Side-chain edits in a nanobody designed against an N-acetyltransferase

The target is an N-acetyltransferase from Bifidobacteriaceae.

Target sequence: MTEYTYRIAGEHDLRAITDIYNAAVIAGGSSADLSPRTLEQRKVWVESHQDPYAVFVVEAADDDGNPQAVGFGALSVFYDRAGYDGVTDLAYYVDPAWQGKGVGTYTLTKLLEECRKRNMRKACGIIFADNAGSIALMRRFGFTQFGLMPAAATDSTGTMRDMSYWYLDL

Starting nanobody, numbered sequentially along the chain: EVQLVESGGGLVQPGGSLTLSCAASGFTVSKYVMAWYRQAPGKKRELVAAILILGSTYYMDSVKGRFTISRDNAKNSVYLQMNSLRAEDTAVYYCARANKDKPPSVSWGQGTLVTVSS

Predicted complex (target, then binder):
Amino acid sequence: MTEYTYRIAGEHDLRAITDIYNAAVIAGGSSADLSPRTLEQRKVWVESHQDPYAVFVVEAADDDGNPQAVGFGALSVFYDRAGYDGVTDLAYYVDPAWQGKGVGTYTLTKLLEECRKRNMRKACGIIFADNAGSIALMRRFGFTQFGLMPAAATDSTGTMRDMSYWYLDL
Amino acid sequence: EVQLVESGGGLVQPGGSLTLSCAASGFTVSKYVMAWYRQAPGKKRELVAAILILGSTYYMDSVKGRFTISRDNAKNSVYLQMNSLRAEDTAVYYCARANKDKPPSVSWGQGTLVTVSS
């Protein structure tokens, strides 16, 4: 069926990453950012990922056979203390037009493969508790919930949402 | 009942202008993030512009400087002014409301077709 590929994000991917992320911010329910990010803000975010952390673009062919970005994922610093080295905070976002087509599953599969290649000890997910798609992915991939913060953050819609915290030993 | 009714689409020549309107009922537009999306034939639906609750605006890069989103609270309506139209702007345009529910969802209008053709 649809074949996906992934690769390290480069400068030419910044527009696609920014557009995918901002669509999630505007729709609500996936991000605690209250407003869309600028291209410059996303450039800073992408460039802040130093080895062993990284950002990846996920691609699929469009109707003409040309690659298009359909999602992105990241291995981010979990917490800025050296004792946490090897613990990564996972992020992944799927273009709205590609939701329900296996992009999330593909992306998380590849992020975990990258975690193992990079010798990460744990992967974490920090996910709004009512984000059913992401919660289903956490369960399918064997993550363990280790926290719930009621009324933790608002999204762009002004809705106060609970936050769930998940980990996977690698 | 929440309803979003788009109008103002049509056929226009490159360089021309159109104003899309989204008449809303069942809620107050100023209390929600409102947006315009578009879907060209064979392409994914994409976010074009949004107006946030406090009035700040967002535009996709390819329409910045050409399109303007606005709202009129007295008419409970959202508009997309489209200037300097290009062939690649051809699409069905959808008005959208980012809902405040749990789980999150988006409410869509029926769409209005914009065709830019020489």
């Amino acid at each position: 069926m649809t074949e996906y590929t992934y690769r390290i994000a480069g400068e030419h991917d910044l527009r696609a990453i920014t557009d995918i992320y901002n669509a999630a911010v505007i729709a609500g329910g996936s991000s605690a950012d209250l407003s869309p990010r600028t291209l410059e803000q996303r450039k800073v975010w992408v460039e802040s990922h130093q080895d062993p952390y990284a950002v990846f673009v996920v691609e699929a062919a469009d109707d003409d056979g040309n690659p298009q970005a359909v999602g992105f994922g990241a291995l981010s610093v979990f917490y800025d203390r050296a004792g946490y080295d090897g613990v990564t905070d996972l992020a992944y976002y799927v273009d709205p037009a590609w939701q329900g087509k296996g992009v999330g599953t593909y992306t998380l599969t590849k992020l975990l493969e990258e975690c193992r290649k990079r010798n990460m000890r744990k992967a974490c997910g920090i996910i709004f508790a009512d984000n059913a798609g992401s919660i289903a992915l956490m369960r399918r991939f064997g993550f363990t919930q280790f926290g719930l913060m009621p009324a933790a953050a608002t999204d762009s819609t002004g809705t106060m949402r609970d936050m769930s915290y998940w980990y996977l030993d690698l | 009942e929440v309803q979003l009714v788009e109008s103002g689409g049509g056929l226009v020549q490159p360089g021309g202008s159109l104003t899309l309107s989204c008449a809303a009922s069942g809620f107050t537009v100023s209390k929600y993030v409102m947006a315009w999306y578009r879907q060209a034939p064979g392409k994914k639906r994409e976010l074009v512009a949004a107006i946030l609750i406090l009035g700040s605006t967002y535009y996709m890069d390819s329409v910045k400087g050409r399109f303007t989103i606005s709202r009129d609270n007295a008419k409970n309506s959202v508009y997309l002014q489209m200037n300097s139209l290009r062939a690649e702007d051809t699409a069905v345009y959808y008005c959208a409301r980012a809902n405040k529910d749990k789980p999150p969802s988006v409410s869509w209008g029926q769409g209005t077709l914009v065709t830019v053709s020489s």

All the structures described here, and every gain, loss or unchanged result, are computational estimates rather than measurements.

The first variant carries A98→H in the binder's CDR3, where alanine rests against A27 in a target helix. In the prediction, A98→H seems to diminish affinity. The variant cannot be placed reliably on the target, so its contacts are unknown, but an imidazole ring probably needs more room than this site offers. The starting sequence remains the best design so far.

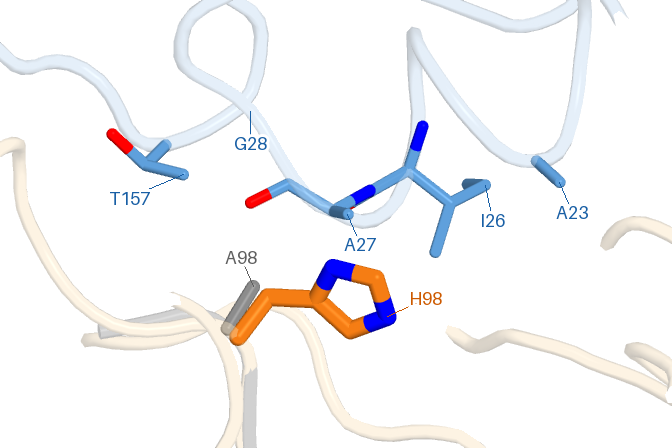
A98→H overlaid on the earlier pose near target I26, A27 and G28, with the old side chain gray, the new one orange and target residues blue. Only one of the repeated predictions is pictured each time, with dashes for its possible hydrogen bonds; the text goes by what most predictions agree on, which may be fewer bonds.

The edit K102→N replaces a CDR3 lysine that lies against target D130 and T159 and hydrogen bonds to the backbone of target M160. With K102→N, the predicted association deteriorates sharply. No dependable binding geometry emerges. Asparagine may be too short to reach the same partners, and it lacks a positive charge to complement D130.

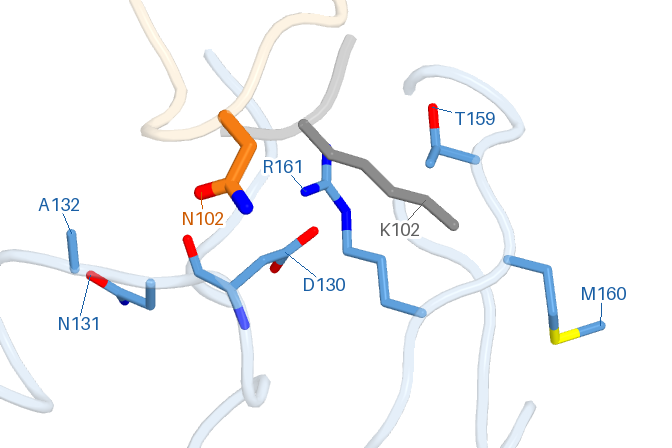
K102→N, with target D130, T159 and M160.

In CDR2, L52→D changes a leucine that covers the target loop residues S35 and P36. The computed outcome for binding is a steep decline, and the position of the variant is uncertain. Leucine suits the nonpolar ring of proline, whereas aspartate would likely have to shed water there without gaining a charged partner.

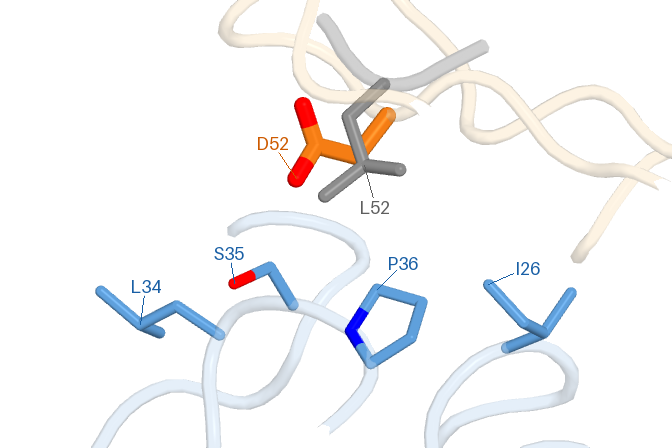
L52→D, with target L34, S35 and P36.

The edit P103→R alters a CDR3 proline that only grazes target D130. Computationally, this variant binds much less favorably than the best design so far. Arginine might be expected to pair with aspartate, but there is no trustworthy structure to show such a pair. Proline restricts the backbone, so its value may lie in shaping the loop.

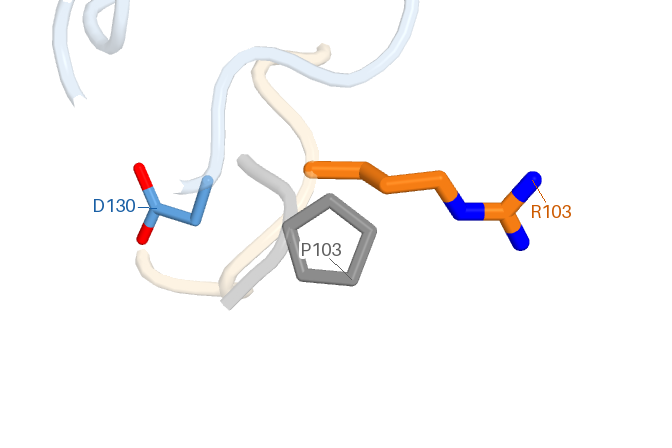
P103→R beside target D130.

In CDR1, V33→T replaces a valine in contact with I26 on a target helix. The edit is predicted to diminish affinity, and the new contacts cannot be assigned. Threonine has nearly the shape of valine, with a hydroxyl in place of a methyl, which suggests that polarity is unwelcome beside this isoleucine.

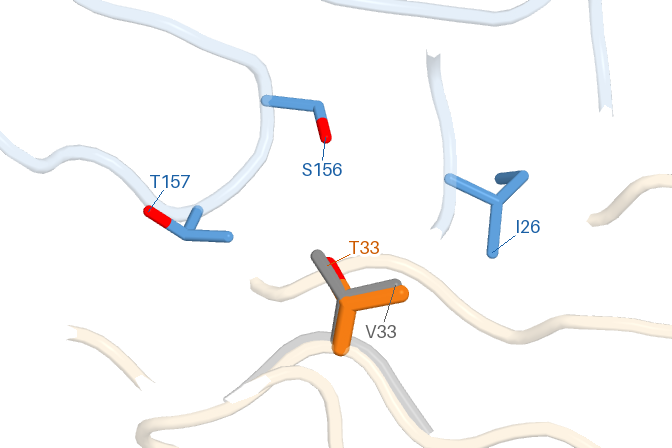
V33→T, with target I26, S156 and T157.

The next variant carries N99→V, at a CDR3 asparagine that lightly brushes target T157. With this edit, the modelled association deteriorates greatly, and the binder has no well-defined placement. So slight an original contact does not explain the loss. The branched, nonpolar valine may instead disturb the conformation of CDR3.

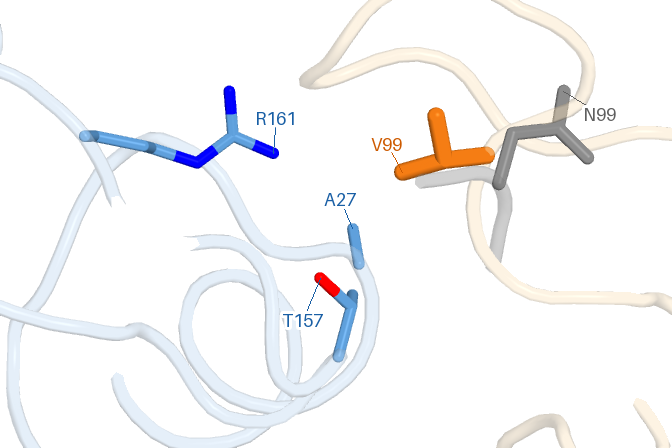
N99→V overlaid on the earlier pose, with target A27, T157 and R161.

The edit P103→L puts a hydrophobic side chain in place of the CDR3 proline at the edge of target D130. The predicted result is a large decline in binding, with no reliable complex to inspect. Leucine and arginine differ greatly yet fare alike, which points to the loss of proline as the shared cause.

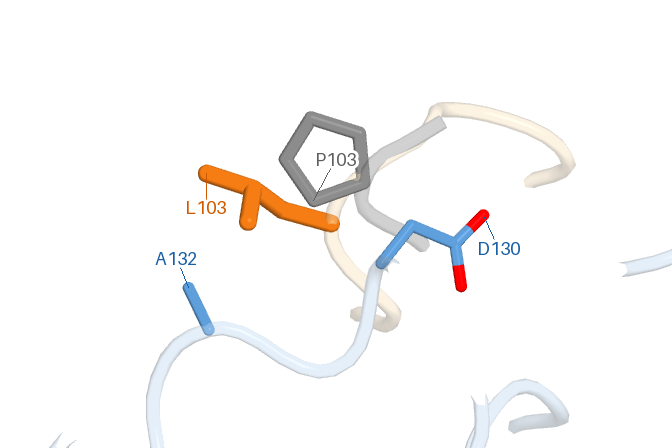
P103→L, with target D130 and A132.

Also in CDR3, K100→H changes a lysine whose backbone hydrogen bonds to target T159. The variant is computed to bind far less favorably than the best design so far, and its contacts are unresolved. Histidine has the same backbone groups, so that bond alone cannot account for the result. Its ring or its weaker charge may alter how the loop sits.

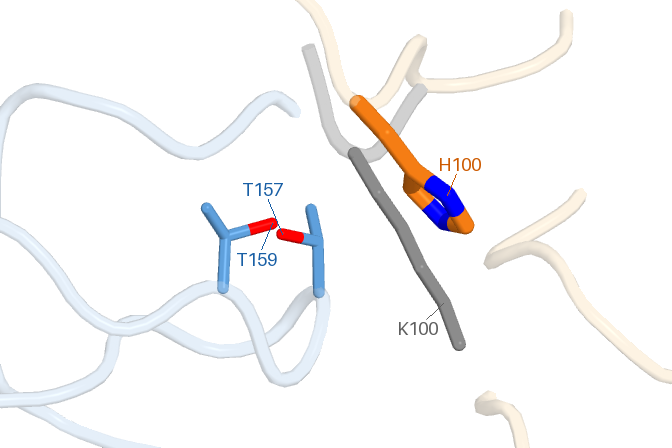
K100→H, with target T157 and T159.

The edit P104→Y replaces a CDR3 proline that sits against target G29 and D130. In the prediction, it seems to leave affinity about intact. Tyrosine contacts target A24, S30 and Q99, hydrogen bonds to Q99 and the backbone of target V94, and forms a backbone-to-backbone hydrogen bond with target G28. Binder P103 gains contact with target G29 and N131, while binder D101 and K102 lose their hydrogen bonds to target R161 and M160, respectively. These gains and losses may cancel, and the edit is not kept.

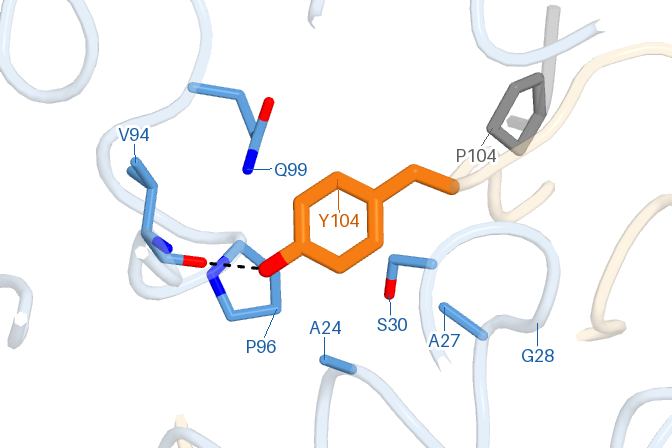
P104→Y, with the earlier binder overlaid on the new pose near target A24, G28, S30, V94 and Q99.

The edit P104→E puts glutamate in place of the same proline, next to target G29 and D130. With P104→E, the predicted association improves. Glutamate lies against target S30 and hydrogen bonds to target N131, and its backbone bonds to that of target G28. Binder P103 again meets target G29 and N131, and the same D101 and K102 bonds are lost, but now the backbone of binder K100 bonds to target R161.

Replacing proline frees a backbone NH, which probably permits the G28 bond. Tyrosine makes that bond too, so glutamate's advantage may come from the bonds to N131 and R161. This variant becomes the best design so far, and subsequent edits build on it.

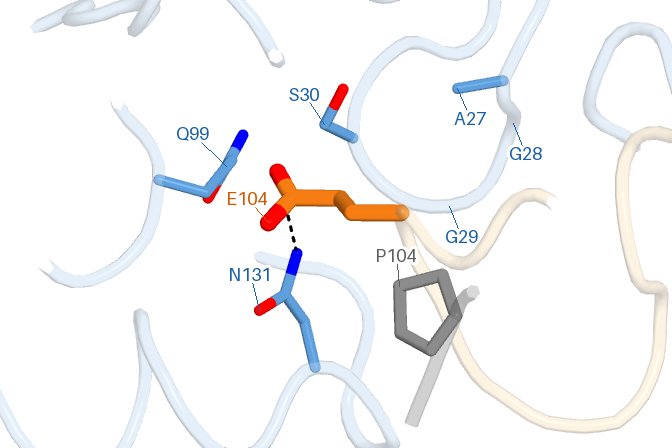
P104→E, with the earlier binder overlaid on the new pose near target G28, S30 and N131.

The edit A98→I enlarges the CDR3 alanine that faces target A27. The computed outcome is a severe decline in binding, and no clear docking arrangement is found. Since nonpolar isoleucine and polar histidine are both disfavored, crowding is a likelier explanation than polarity.

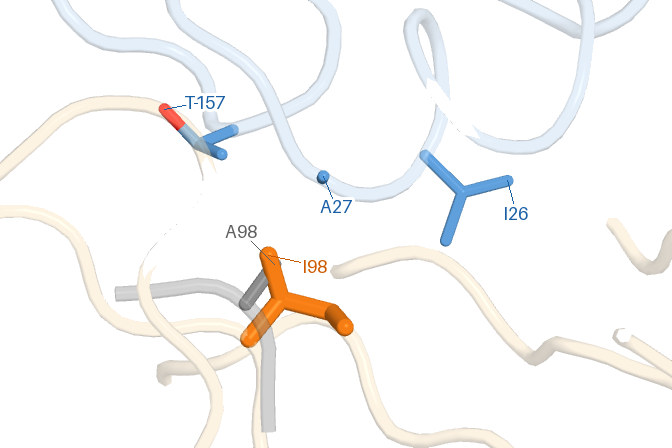
A98→I, with target I26, A27 and T157.

The edit P103→A removes a proline ring that now touches target G29, D130 and N131. Computationally, the variant binds much less favorably than the best design so far, and its interface is undetermined. Excess bulk can hardly be the problem with alanine, so the result supports a need for proline's rigidity, its ring contacts or both.

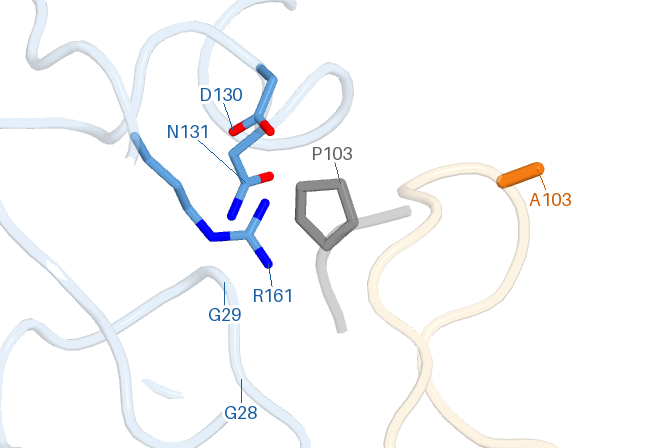
P103→A overlaid on the earlier pose, with target G29, D130 and N131.

In CDR2, A50→F changes an alanine that, together with binder V33 and L47, surrounds target I26. The edit is predicted to diminish affinity greatly. The modelling gives no firm position for the variant, but a phenyl ring would plausibly fill the space that I26 needs.

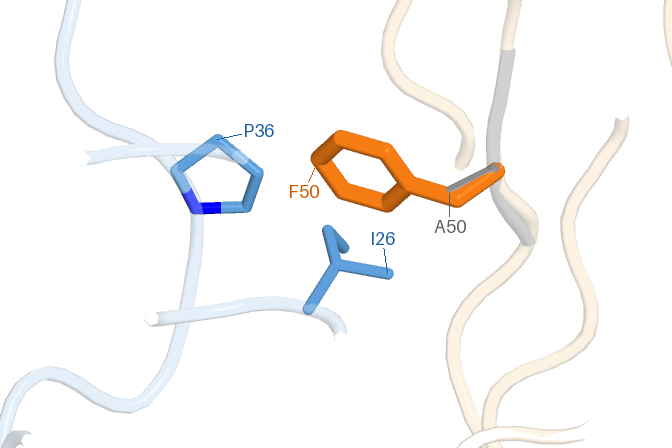
A50→F overlaid on the earlier pose, with target I26 and P36.

The edit Y58→I replaces a CDR2 tyrosine that spans target N22, in a helix, and P36, in a loop. With Y58→I, the modelled association deteriorates markedly, leaving no dependable contacts to compare. The shorter, branched isoleucine probably cannot cover both residues as the flat aromatic ring does.

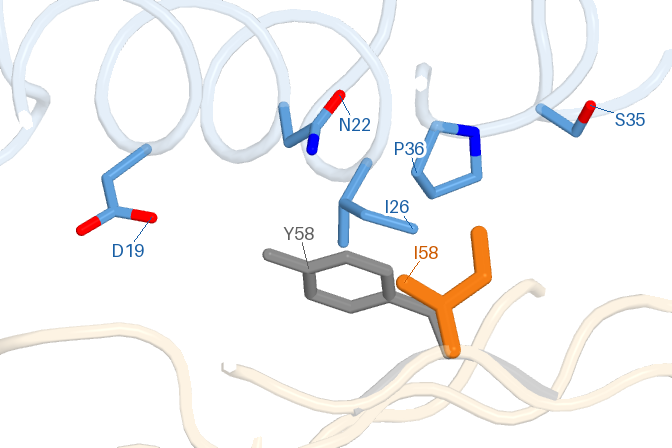
Y58→I overlaid on the earlier pose, with target N22, I26 and P36.

The edit A98→M gives the CDR3 position opposite target A27 a long, flexible side chain in place of alanine. The predicted outcome is a large decline in binding, and the bound arrangement remains uncertain. A ring, a branched chain and an unbranched chain have all fared worse than alanine, suggesting room for little more than a methyl group.

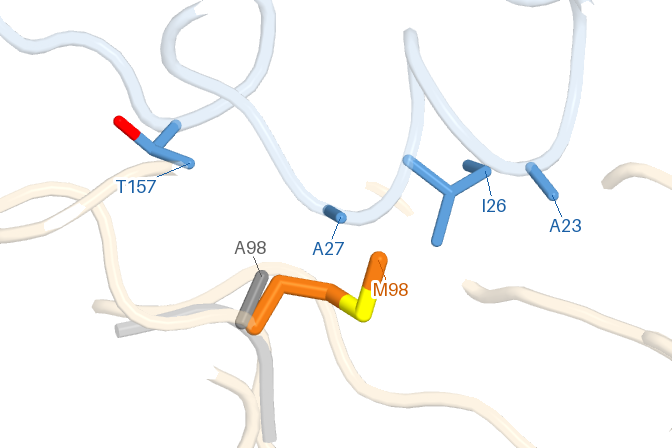
A98→M overlaid on the earlier pose, with target A23, I26 and A27.

In CDR2, I53→F changes an isoleucine that leans on the target loop residue T157. This variant is computed to bind far less favorably than the best design so far. Without a reliable structure the cause is unclear, though the broader, rigid ring may fit poorly against the loop.

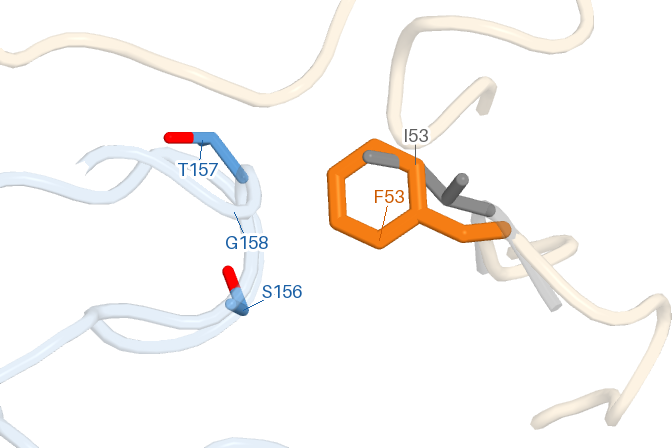
I53→F overlaid on the earlier pose, with target S156, T157 and G158.

The edit V106→L lengthens a CDR3 side chain that touches target A27. In the prediction, V106→L seems to enhance affinity. Leucine touches the same alanine, while a salt bridge between binder K43 and target D64 is lost. These contacts do not explain the gain, although leucine may fill the space beside A27 more snugly. The edit is carried forward with P104→E.

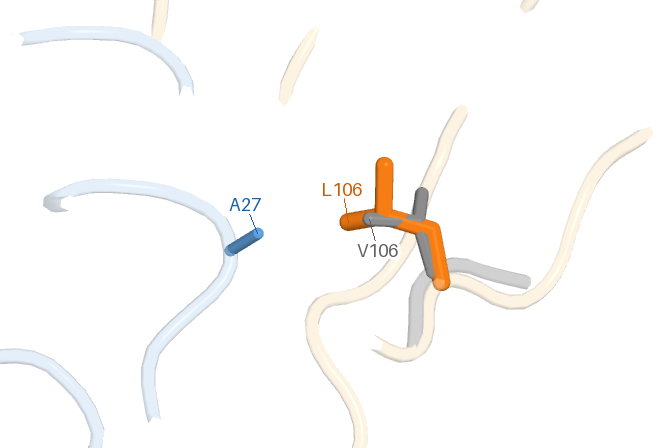
V106→L beside target A27.

The edit L54→D replaces a CDR2 leucine that has no persistent contact with the target. With L54→D, the predicted association improves. Aspartate makes no lasting contact either, so any explanation is indirect. A charged group may suit a solvent-facing position better, or may influence the shape of CDR2. The edit is kept.

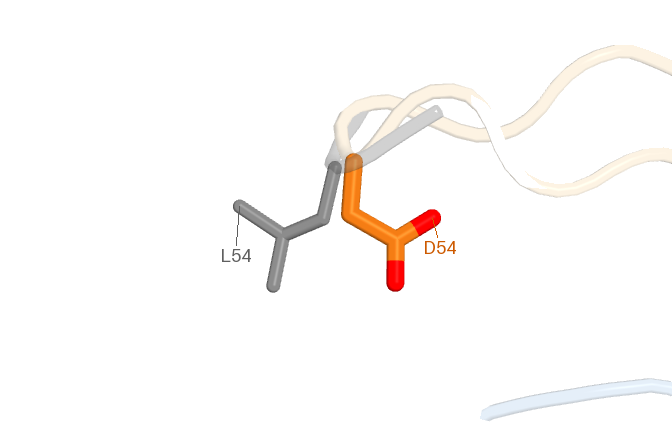
L54→D, with no target residue near enough to be drawn.

The best design overall combines P104→E, V106→L and L54→D. It is predicted to bind far better than the start, and its interface is modelled with confidence.

Final sequence: EVQLVESGGGLVQPGGSLTLSCAASGFTVSKYVMAWYRQAPGKKRELVAAILIDGSTYYMDSVKGRFTISRDNAKNSVYLQMNSLRAEDTAVYYCARANKDKPESLSWGQGTLVTVSS

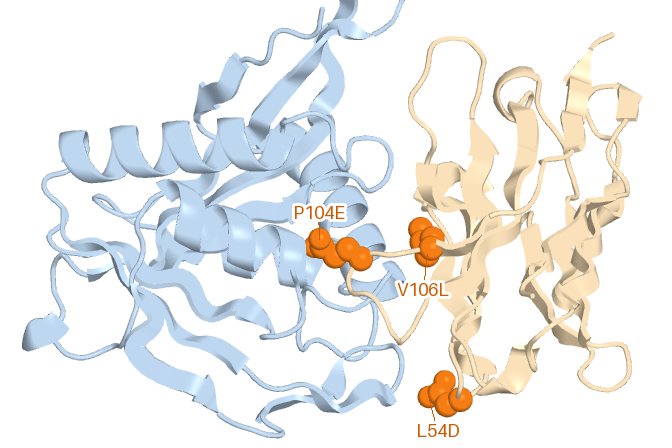
The final complex, with the target pale blue, the binder pale orange and the edited side chains D54, E104 and L106 as orange spheres.

Against this target, the predictions favor a closely fitted nonpolar surface around the helical residues I26 and A27. Binder V33, L47 and A50 meet I26, while A98 and L106 meet A27. Positions 50 and 98 do best as alanine among the residues tried, position 33 prefers valine to its polar counterpart, and position 106 benefits from the longer leucine. Nearby, the models favor aliphatic L52 against target S35 and P36, aromatic Y58 across target N22 and P36, and I53 against target T157. Away from direct contact, position 54 prefers aspartate to leucine.

In CDR3, the predictions favor proline at 103, against target G29, D130 and N131, followed by glutamate at 104. In the final model, E104 retains its backbone bond to target G28 and its contact with S30, though its bond to N131 is no longer evident. Binder K100 holds target R161 through its backbone. The framework adds salt bridges from K43 to target D62 and, once again, D64, and from K44 to target D95, while binder D61 touches target R15. No variant tests these framework contacts.

The predictions argue against adding bulk at binder positions 50 and 98, introducing polarity at 33 or negative charge at 52, placing a ring at 53, and removing the ring at 58 or 103. They also favor leaving N99, K100 and K102 in place, although each is tested with only one replacement, and only in the starting design.